# Side-chain replacements in a minibinder against a Vibrio integrase DNA-binding domain-containing protein

Target, possibly a single domain of the Vibrio protein: MAITQKEIVGLKPKSSAYYVWDDDRTKGSGRLGVKVFTSGNKGFVFRYYRQSKRLFIQLGRFPALSLVDARKEAHKLGLMLKQGLDPEGSPQLA

Starting binder, 87 residues: SKIREILRRSLRSKYSFGWFLDDLEEHVDEGISEEERRLILSRIRSYVEKYRNKMSEEKLRRILYYIEAGERGEDLKEVLRELIKVQ

A model of the two together, with the target as the first chain:
């Protein structure tokens, strides 16, 4: 399901942190999500898999980073994954 | 442990201070060693020193108060919650 800004604003904290995932258009190339902390703070993450490990990149705090910009960054990171690059900004180690 | 992962990732990536605190607060009630407690508080002090010149005197005093509470052995989850509020 595609998330909206209104939905993000309305997400309530729970007893533990949780995630709400945006649409997965890249199937296995990474996915944008919103992490909701127990504090009520929210941030965008990019979830991806590398060598069978599930990994997360912090994109930025909501609302300082907008949903539109978070999607642009997730798209950029997804393209890096398709090219075999490490989305953490470092060249893949030999 | 998840705490060790958070500490390791913060060295390799550029965590915001607030995000780092939120990540830690999420996991400290799962149990932490005294060594992990010490590493957490030391890392928080390092962030404070890096950004000291961008804080009001009042904000800095509040942050140091809670760091010192954690160092005395007070509940780390509550310390983290208070630090998050200062942000």
């Amino acid at each position: 399901m595609a998330i909206t800004q209104k939905e993000i604003v309305g997400l309530k904290p729970k007893s533990s942190a949780y995630y709400v995932w945006d649409d997965d258009r890249t199937k296995g190339s990474g996915r944008l999500g919103v992490k909701v902390f127990t504090s009520g703070n929210k941030g965008f993450v990019f979830r991806y898999y590398r060598q069978s490990k599930r990994l997360f990149i912090q994109l930025g705090r909501f609302p300082a980073l907008s949903l539109v910009d978070a999607r642009k960054e997730a798209h950029k990171l997804g393209l890096m994954l398709k090219q075999g690059l490490d989305p953490e900004g470092s060249p893949q180690l030999a | 442990s998840k705490i060790r992962e958070i500490l390791r990732r913060s060295l390799r990536s550029k965590y915001s201070f607030g995000w780092f605190l939120d990540d830690l607060e999420e996991h400290v009630d799962e149990g932490i060693s005294e060594e992990e407690r010490r590493l957490i508080l030391s890392r928080i002090r390092s962030y404070v020193e890096k950004y000291r010149n961008k804080m009001s005197e009042e904000k800095l005093r509040r942050i140091l108060y809670y760091i010192e509470a954690g160092e005395r052995g007070e509940d780390l989850k509550e310390v983290l919650r208070e630090l998050i509020k200062v942000q």

## The site

The site lies on the target's strands and adjoining loops. Target Phe37, Gly43, Val45 and Gly60 form a largely nonpolar patch, bordered by the basic Lys35 and Arg61 and the polar Thr38, Ser39, Asn41 and Gln58. Binder helix 2 rests Trp19 on this patch and presents Asp22, Asp23, Glu25 and Glu26 to its border.

All structures and binding outcomes here are computed predictions, not measurements. Each round makes replacements in the best binder so far, called the parent, and is compared with it.

## Helix 2 and its flanks

In round 1, D23E/D29N is predicted to boost binding, and becomes the parent. Binder Glu23 keeps the aspartate's salt bridge to target Lys35 and hydrogen bond to target Gln58, and its longer chain also reaches target Phe37. Binder loop position 29 has no stable contact in either form. The added packing may help, but neither replacement is tested alone.

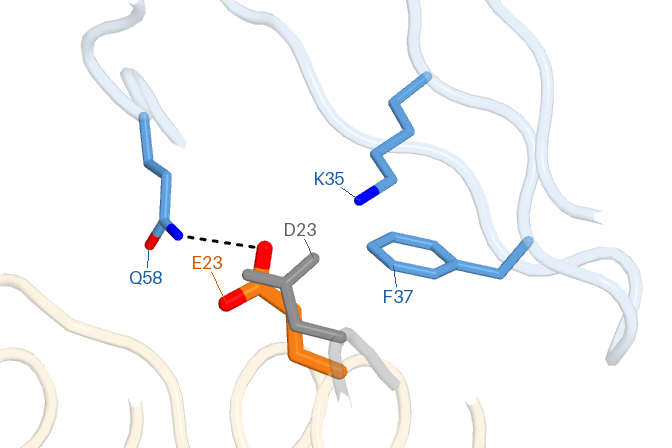
D23E beside target Lys35, Phe37 and Gln58, with the old side chain in gray, the new one in orange and target residues in blue. In every panel, a dashed line is a polar contact in that particular model; only those that persist from model to model count as bonds in the text.

Round 2, R9P/I84V, leaves predicted binding essentially unchanged, and the parent stays. Binder Arg9 only grazes target Gln58 in this parent, so proline has little contact to remove. Binder Val84, like the isoleucine, brushes target Ser39 and Asn41. The binder shifts and its Glu25 loses a hydrogen bond to target Thr38, without evident net cost.

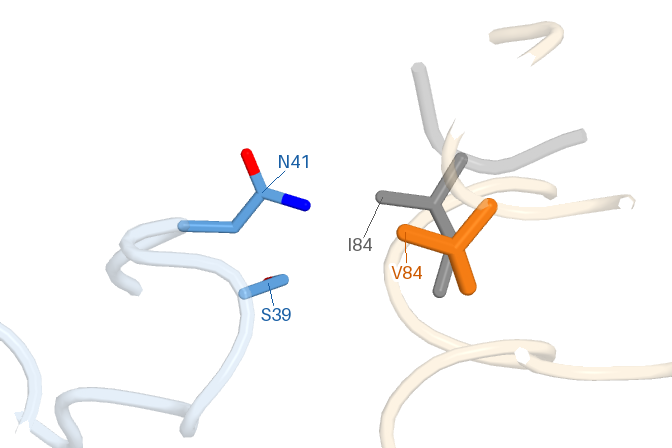
I84V beside target Ser39 and Asn41.

With W19L/D22E in round 3, predicted binding is far weaker. In the parent, Trp19 spans the nonpolar patch and target Gln58 and Arg61, while Asp22 hydrogen-bonds to target Ser39 and Asn41 and pairs with target Arg61. The variant cannot be placed reliably. Leucine may cover too little surface, or glutamate may overshoot closely spaced polar partners.

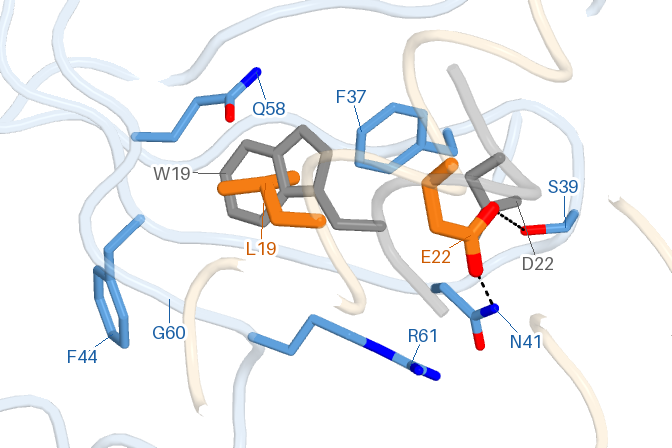
W19L/D22E among target Phe37, Ser39, Asn41, Gln58 and Arg61.

Round 4 introduces E5L/E23Q, which is predicted to diminish binding sharply and yields no dependable complex. Binder Glu5 has no lasting target contact, whereas binder Glu23 pairs with target Lys35. Glutamine keeps the length but lacks the charge, making loss of that pairing the likelier cause.

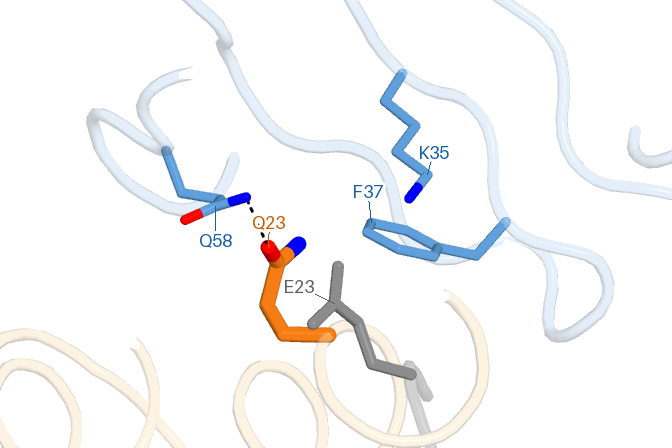
E23Q beside target Lys35, Phe37 and Gln58.

Predicted binding holds about level in round 5 with R12I/E23D, which is not carried forward. Binder Ile12 gives up the arginine's salt bridge to target Glu88, and the binder Gly18 backbone loses its hydrogen bond to target Arg61. Binder Asp23 leaves target Phe37 but retains its polar partners. Either acid therefore seems acceptable here, which cautions against crediting round 1 to packing alone.

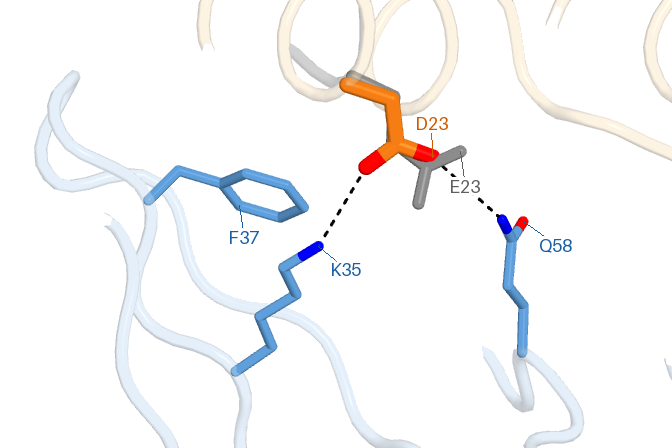
E23D beside target Lys35, Phe37 and Gln58.

In round 6, Y15N/W19E greatly weakens predicted binding, leaving no reliable placement. The parent's Tyr15 lies against target Gln58 and hydrogen-bonds to it, and its Trp19 covers the central patch. Both rings are removed, and a carboxylate is probably costly to bury where the indole sat.

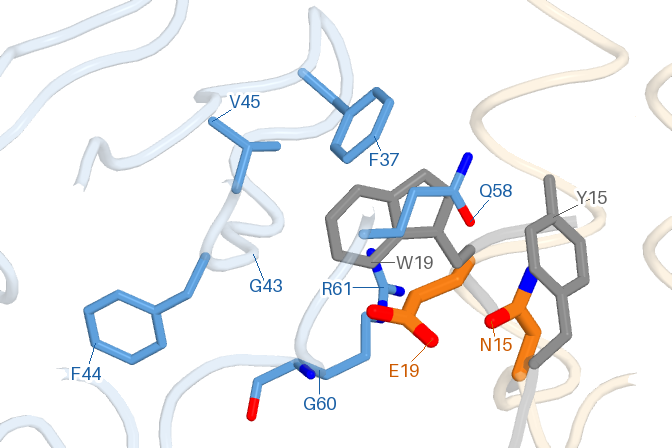
Y15N/W19E laid onto the parent's pose, near target Phe37, Val45, Gln58 and Arg61.

R12K/E26Y, in round 7, is also predicted to diminish binding greatly, and its bound arrangement is uncertain. Lysine preserves the charge with which binder Arg12 meets target Glu88, but tyrosine cannot reproduce the salt bridge from binder Glu26 to target Lys35. The missing acid is the more plausible cause, though it is not isolated.

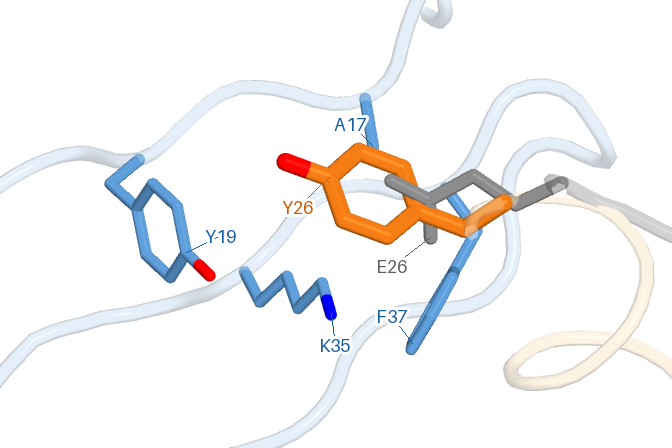
E26Y beside target Ala17, Tyr19, Lys35 and Phe37.

## The binder's body and the edge near target Glu88

Round 8, L24M/I63M, gives stronger predicted binding and supplies the new parent. Neither binder position, in helices 2 and 4 respectively, holds a target contact before or after, and binder Glu23 ceases to rest on target Phe37. The contacts do not explain the gain, although the flexible methionines might adjust the binder's internal packing.

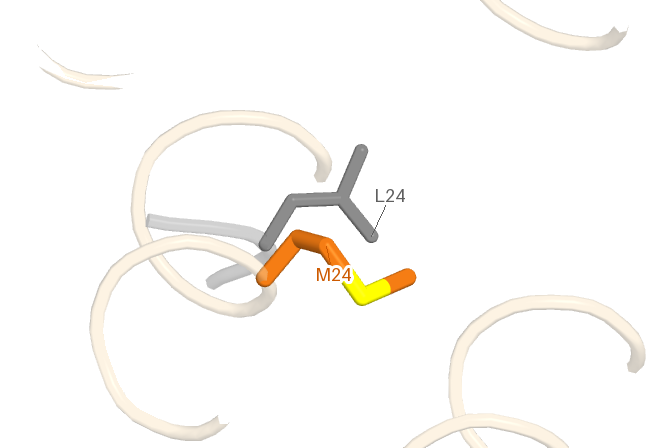
L24M, with no target residue near enough to be drawn.

In round 9, R12E/E74A is predicted to boost binding substantially, and is carried forward. Binder position 12 loses its salt bridge to target Glu88, and binder loop position 74 remains without a stable partner. Binder Lys14 and Arg9 now pair with target Glu88, and Arg9 hydrogen-bonds to target Gln58 in place of binder Tyr15 and Glu23. The charge reversal may favor this rearrangement, but a contribution from E74A cannot be excluded.

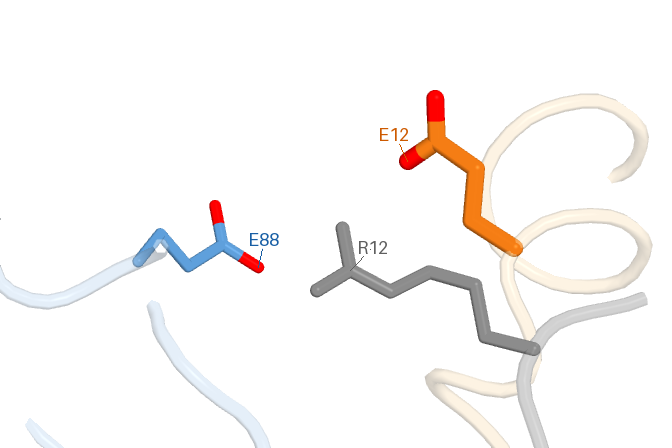
R12E with target Glu88.

## The polar border and the central patch

Round 10 brings D22H/Q87W and much weaker predicted binding, with no trustworthy placement. The parent's terminal Gln87 has no persistent target contact, so suspicion falls on the loss of its Asp22. Histidine is bulkier and lacks the negative charge, and probably fits poorly among target Ser39, Asn41 and Arg61.

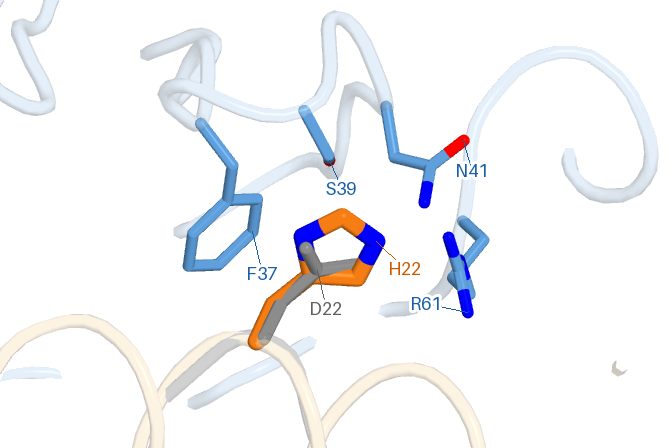
D22H laid onto the parent's pose, near target Phe37, Ser39, Asn41 and Arg61.

Predicted binding falls steeply with R9Q/E26Y in round 11. Binder Gln9 loses the arginine's links to target Gln58 and Glu88, while binder Tyr26 lies against target Ala17 and Lys35 without a salt bridge. The binder shifts, parting its Trp19 from target Phe37 and its Lys14 from target Glu88, which now has the like-charged binder Glu5 nearby. Lost charge pairing at both edges may unsettle the center.

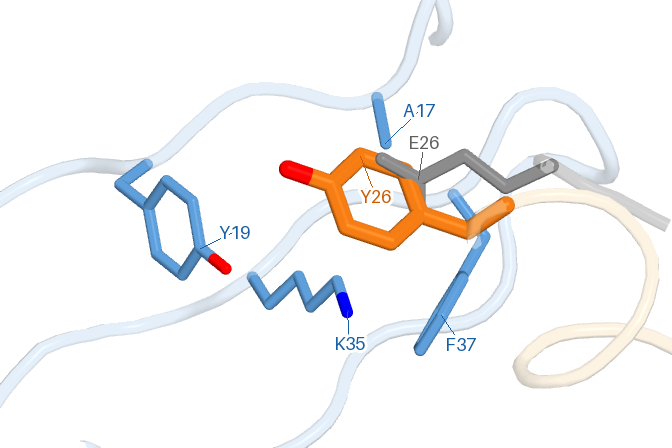
E26Y with target Ala17, Tyr19, Lys35 and Phe37.

In round 12, W19G/E23Y is predicted to diminish binding severely, and no credible complex emerges. Glycine removes the whole side chain covering the central patch, and tyrosine removes a charge facing target Lys35. Either loss could account for the result.

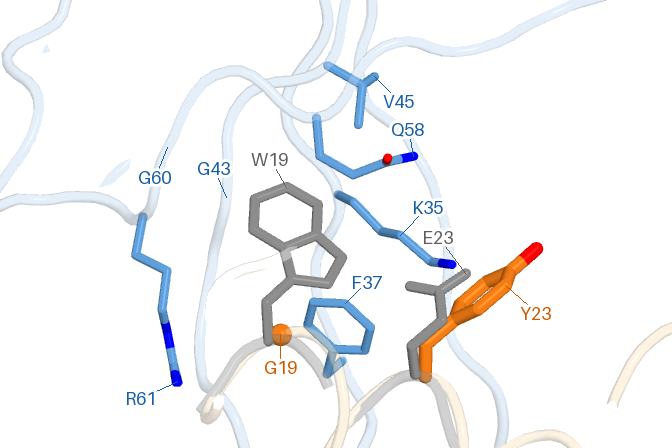
W19G/E23Y laid onto the parent's pose, near target Lys35, Phe37, Val45, Gln58 and Arg61.

G18M/E25L makes predicted binding far weaker in round 13. Binder Met18 leans on target Arg61 but lacks the glycine's backbone hydrogen bond to it, and binder Leu25 only skims target Thr38. Binder Glu26 hydrogen-bonds to that threonine instead, leaving target Lys35, and binder Lys14 separates from target Glu88. The new nonpolar contact apparently does not repay the polar losses.

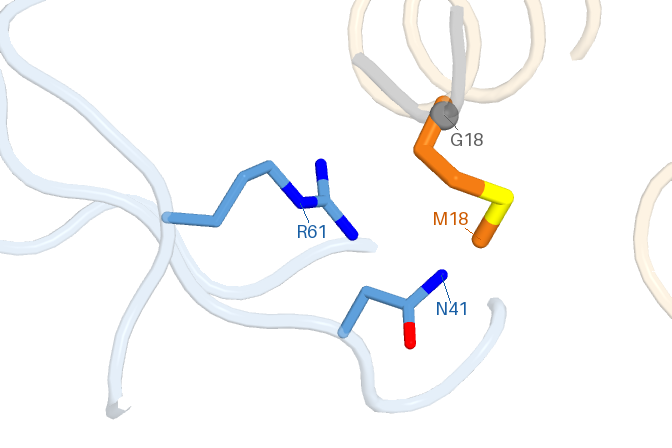
G18M beside target Asn41 and Arg61.

## The contacts from helix 1 and the following loop

Round 14, K14F/Y15T, greatly diminishes predicted binding. Binder Phe14 cannot keep the lysine's salt bridge to target Glu88, and binder Thr15 touches target Arg61, whereas the tyrosine lay on target Gln58. Binder Arg9 also loses its partners, suggesting that this loop helps position the neighboring helix.

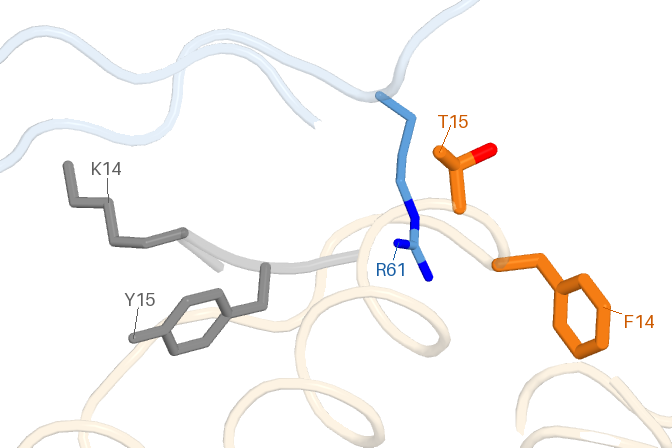
K14F/Y15T near target Arg61, with the parent laid onto the variant's pose.

For R9Q/E25D in round 15, predicted binding is again much weaker. Binder Asp25 preserves the hydrogen bond to target Thr38, but binder Gln9 merely grazes target Gln58 and has no salt bridge to target Glu88. This points to the lost arginine, without isolating it. Its removal is tolerated in round 2, before it makes these contacts, so its value seems to depend on the parent.

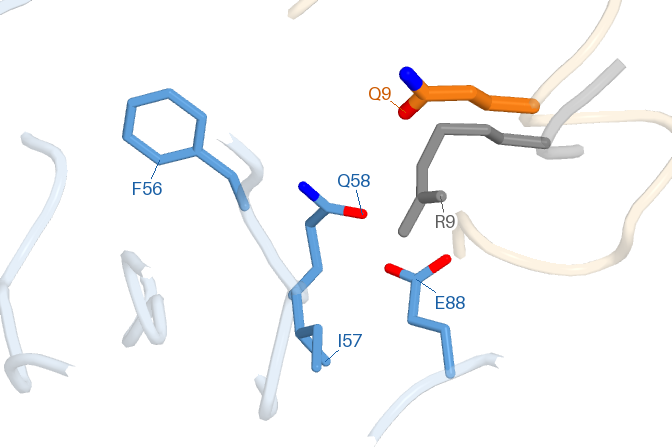
R9Q beside target Phe56, Ile57, Gln58 and Glu88.

## Helix 2 opposite target Lys35 and Arg61

In round 16, E23K/Q87M is predicted to diminish binding sharply, and the variant has no reliable placement. Binder Gln87 has no stable contact to lose, whereas lysine at binder position 23 would replace attraction to target Lys35 with likely repulsion. This fits the glutamine and tyrosine variants, which also lack the acid.

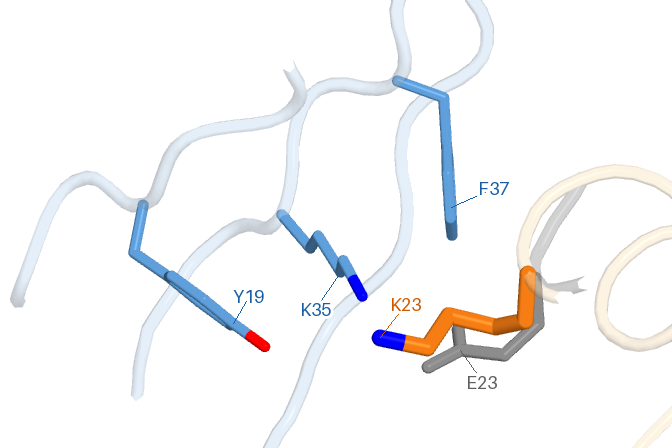
E23K laid onto the parent's pose, near target Tyr19, Lys35 and Phe37.

Round 17, G18E/E25Q, gives weaker predicted binding. Binder Glu18 retains the backbone hydrogen bond to target Arg61, but binder Gln25 lets go of target Thr38. As in round 13, binder Glu26 turns toward that threonine and abandons target Lys35. An acid at binder position 25 may thus help keep its neighbor paired with the lysine.

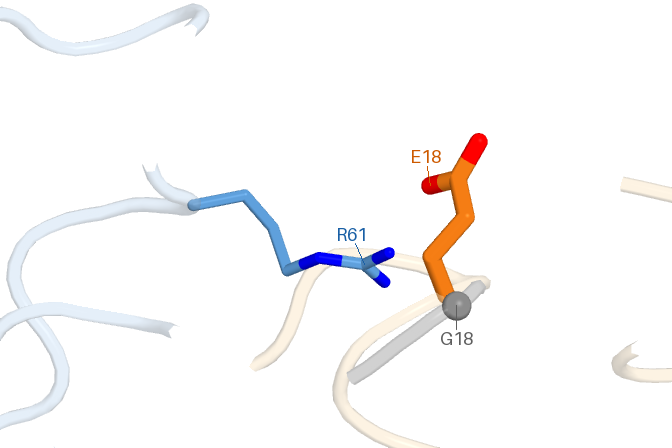
G18E beside target Arg61.

## The resulting interface

The best design comes from round 9 and carries R12E/D23E/L24M/D29N/I63M/E74A. Its predicted binding is far stronger than that of the starting binder, and its interface is modelled with confidence.

Final binder: SKIREILRRSLESKYSFGWFLDEMEEHVNEGISEEERRLILSRIRSYVEKYRNKMSEEKLRRMLYYIEAGERGADLKEVLRELIKVQ

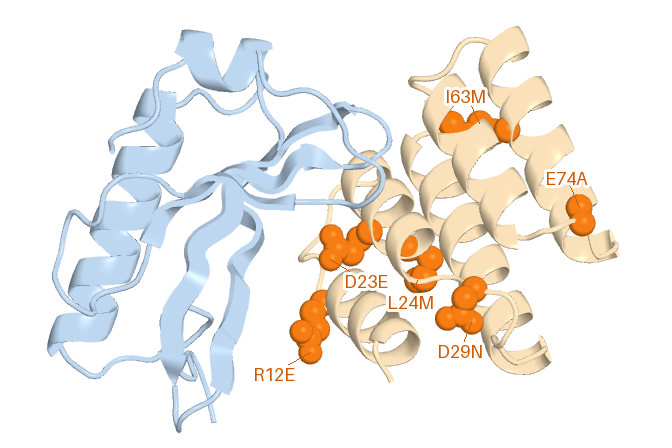
The whole final complex, with the target in pale blue, the binder in pale orange and side chains that differ from the start as orange spheres.

The predictions favor a broad aromatic side chain surrounded by well-placed charges, although paired replacements leave each position's role an inference. At the center, binder Trp19 covers target Phe37 and Val45 and the space over target Gly43 and Gly60. Beside it, the short binder Asp22 suits target Ser39, Asn41 and Arg61. Acids are favored at binder positions 23 and 26 for target Lys35, and at 25 for target Thr38. Toward the other edge, basic Arg9 and Lys14 of the binder meet target Glu88, its Tyr15 rests on target Gln58, and its Gly18 offers a backbone hydrogen bond to target Arg61.

The predictions disfavor shrinking or charging the side chain at binder position 19, enlarging binder Asp22, and neutralizing or reversing the acids facing target Lys35. They also argue against trading polar border contacts for hydrophobic bulk, or removing binder Arg9 or Lys14 once these engage target Glu88.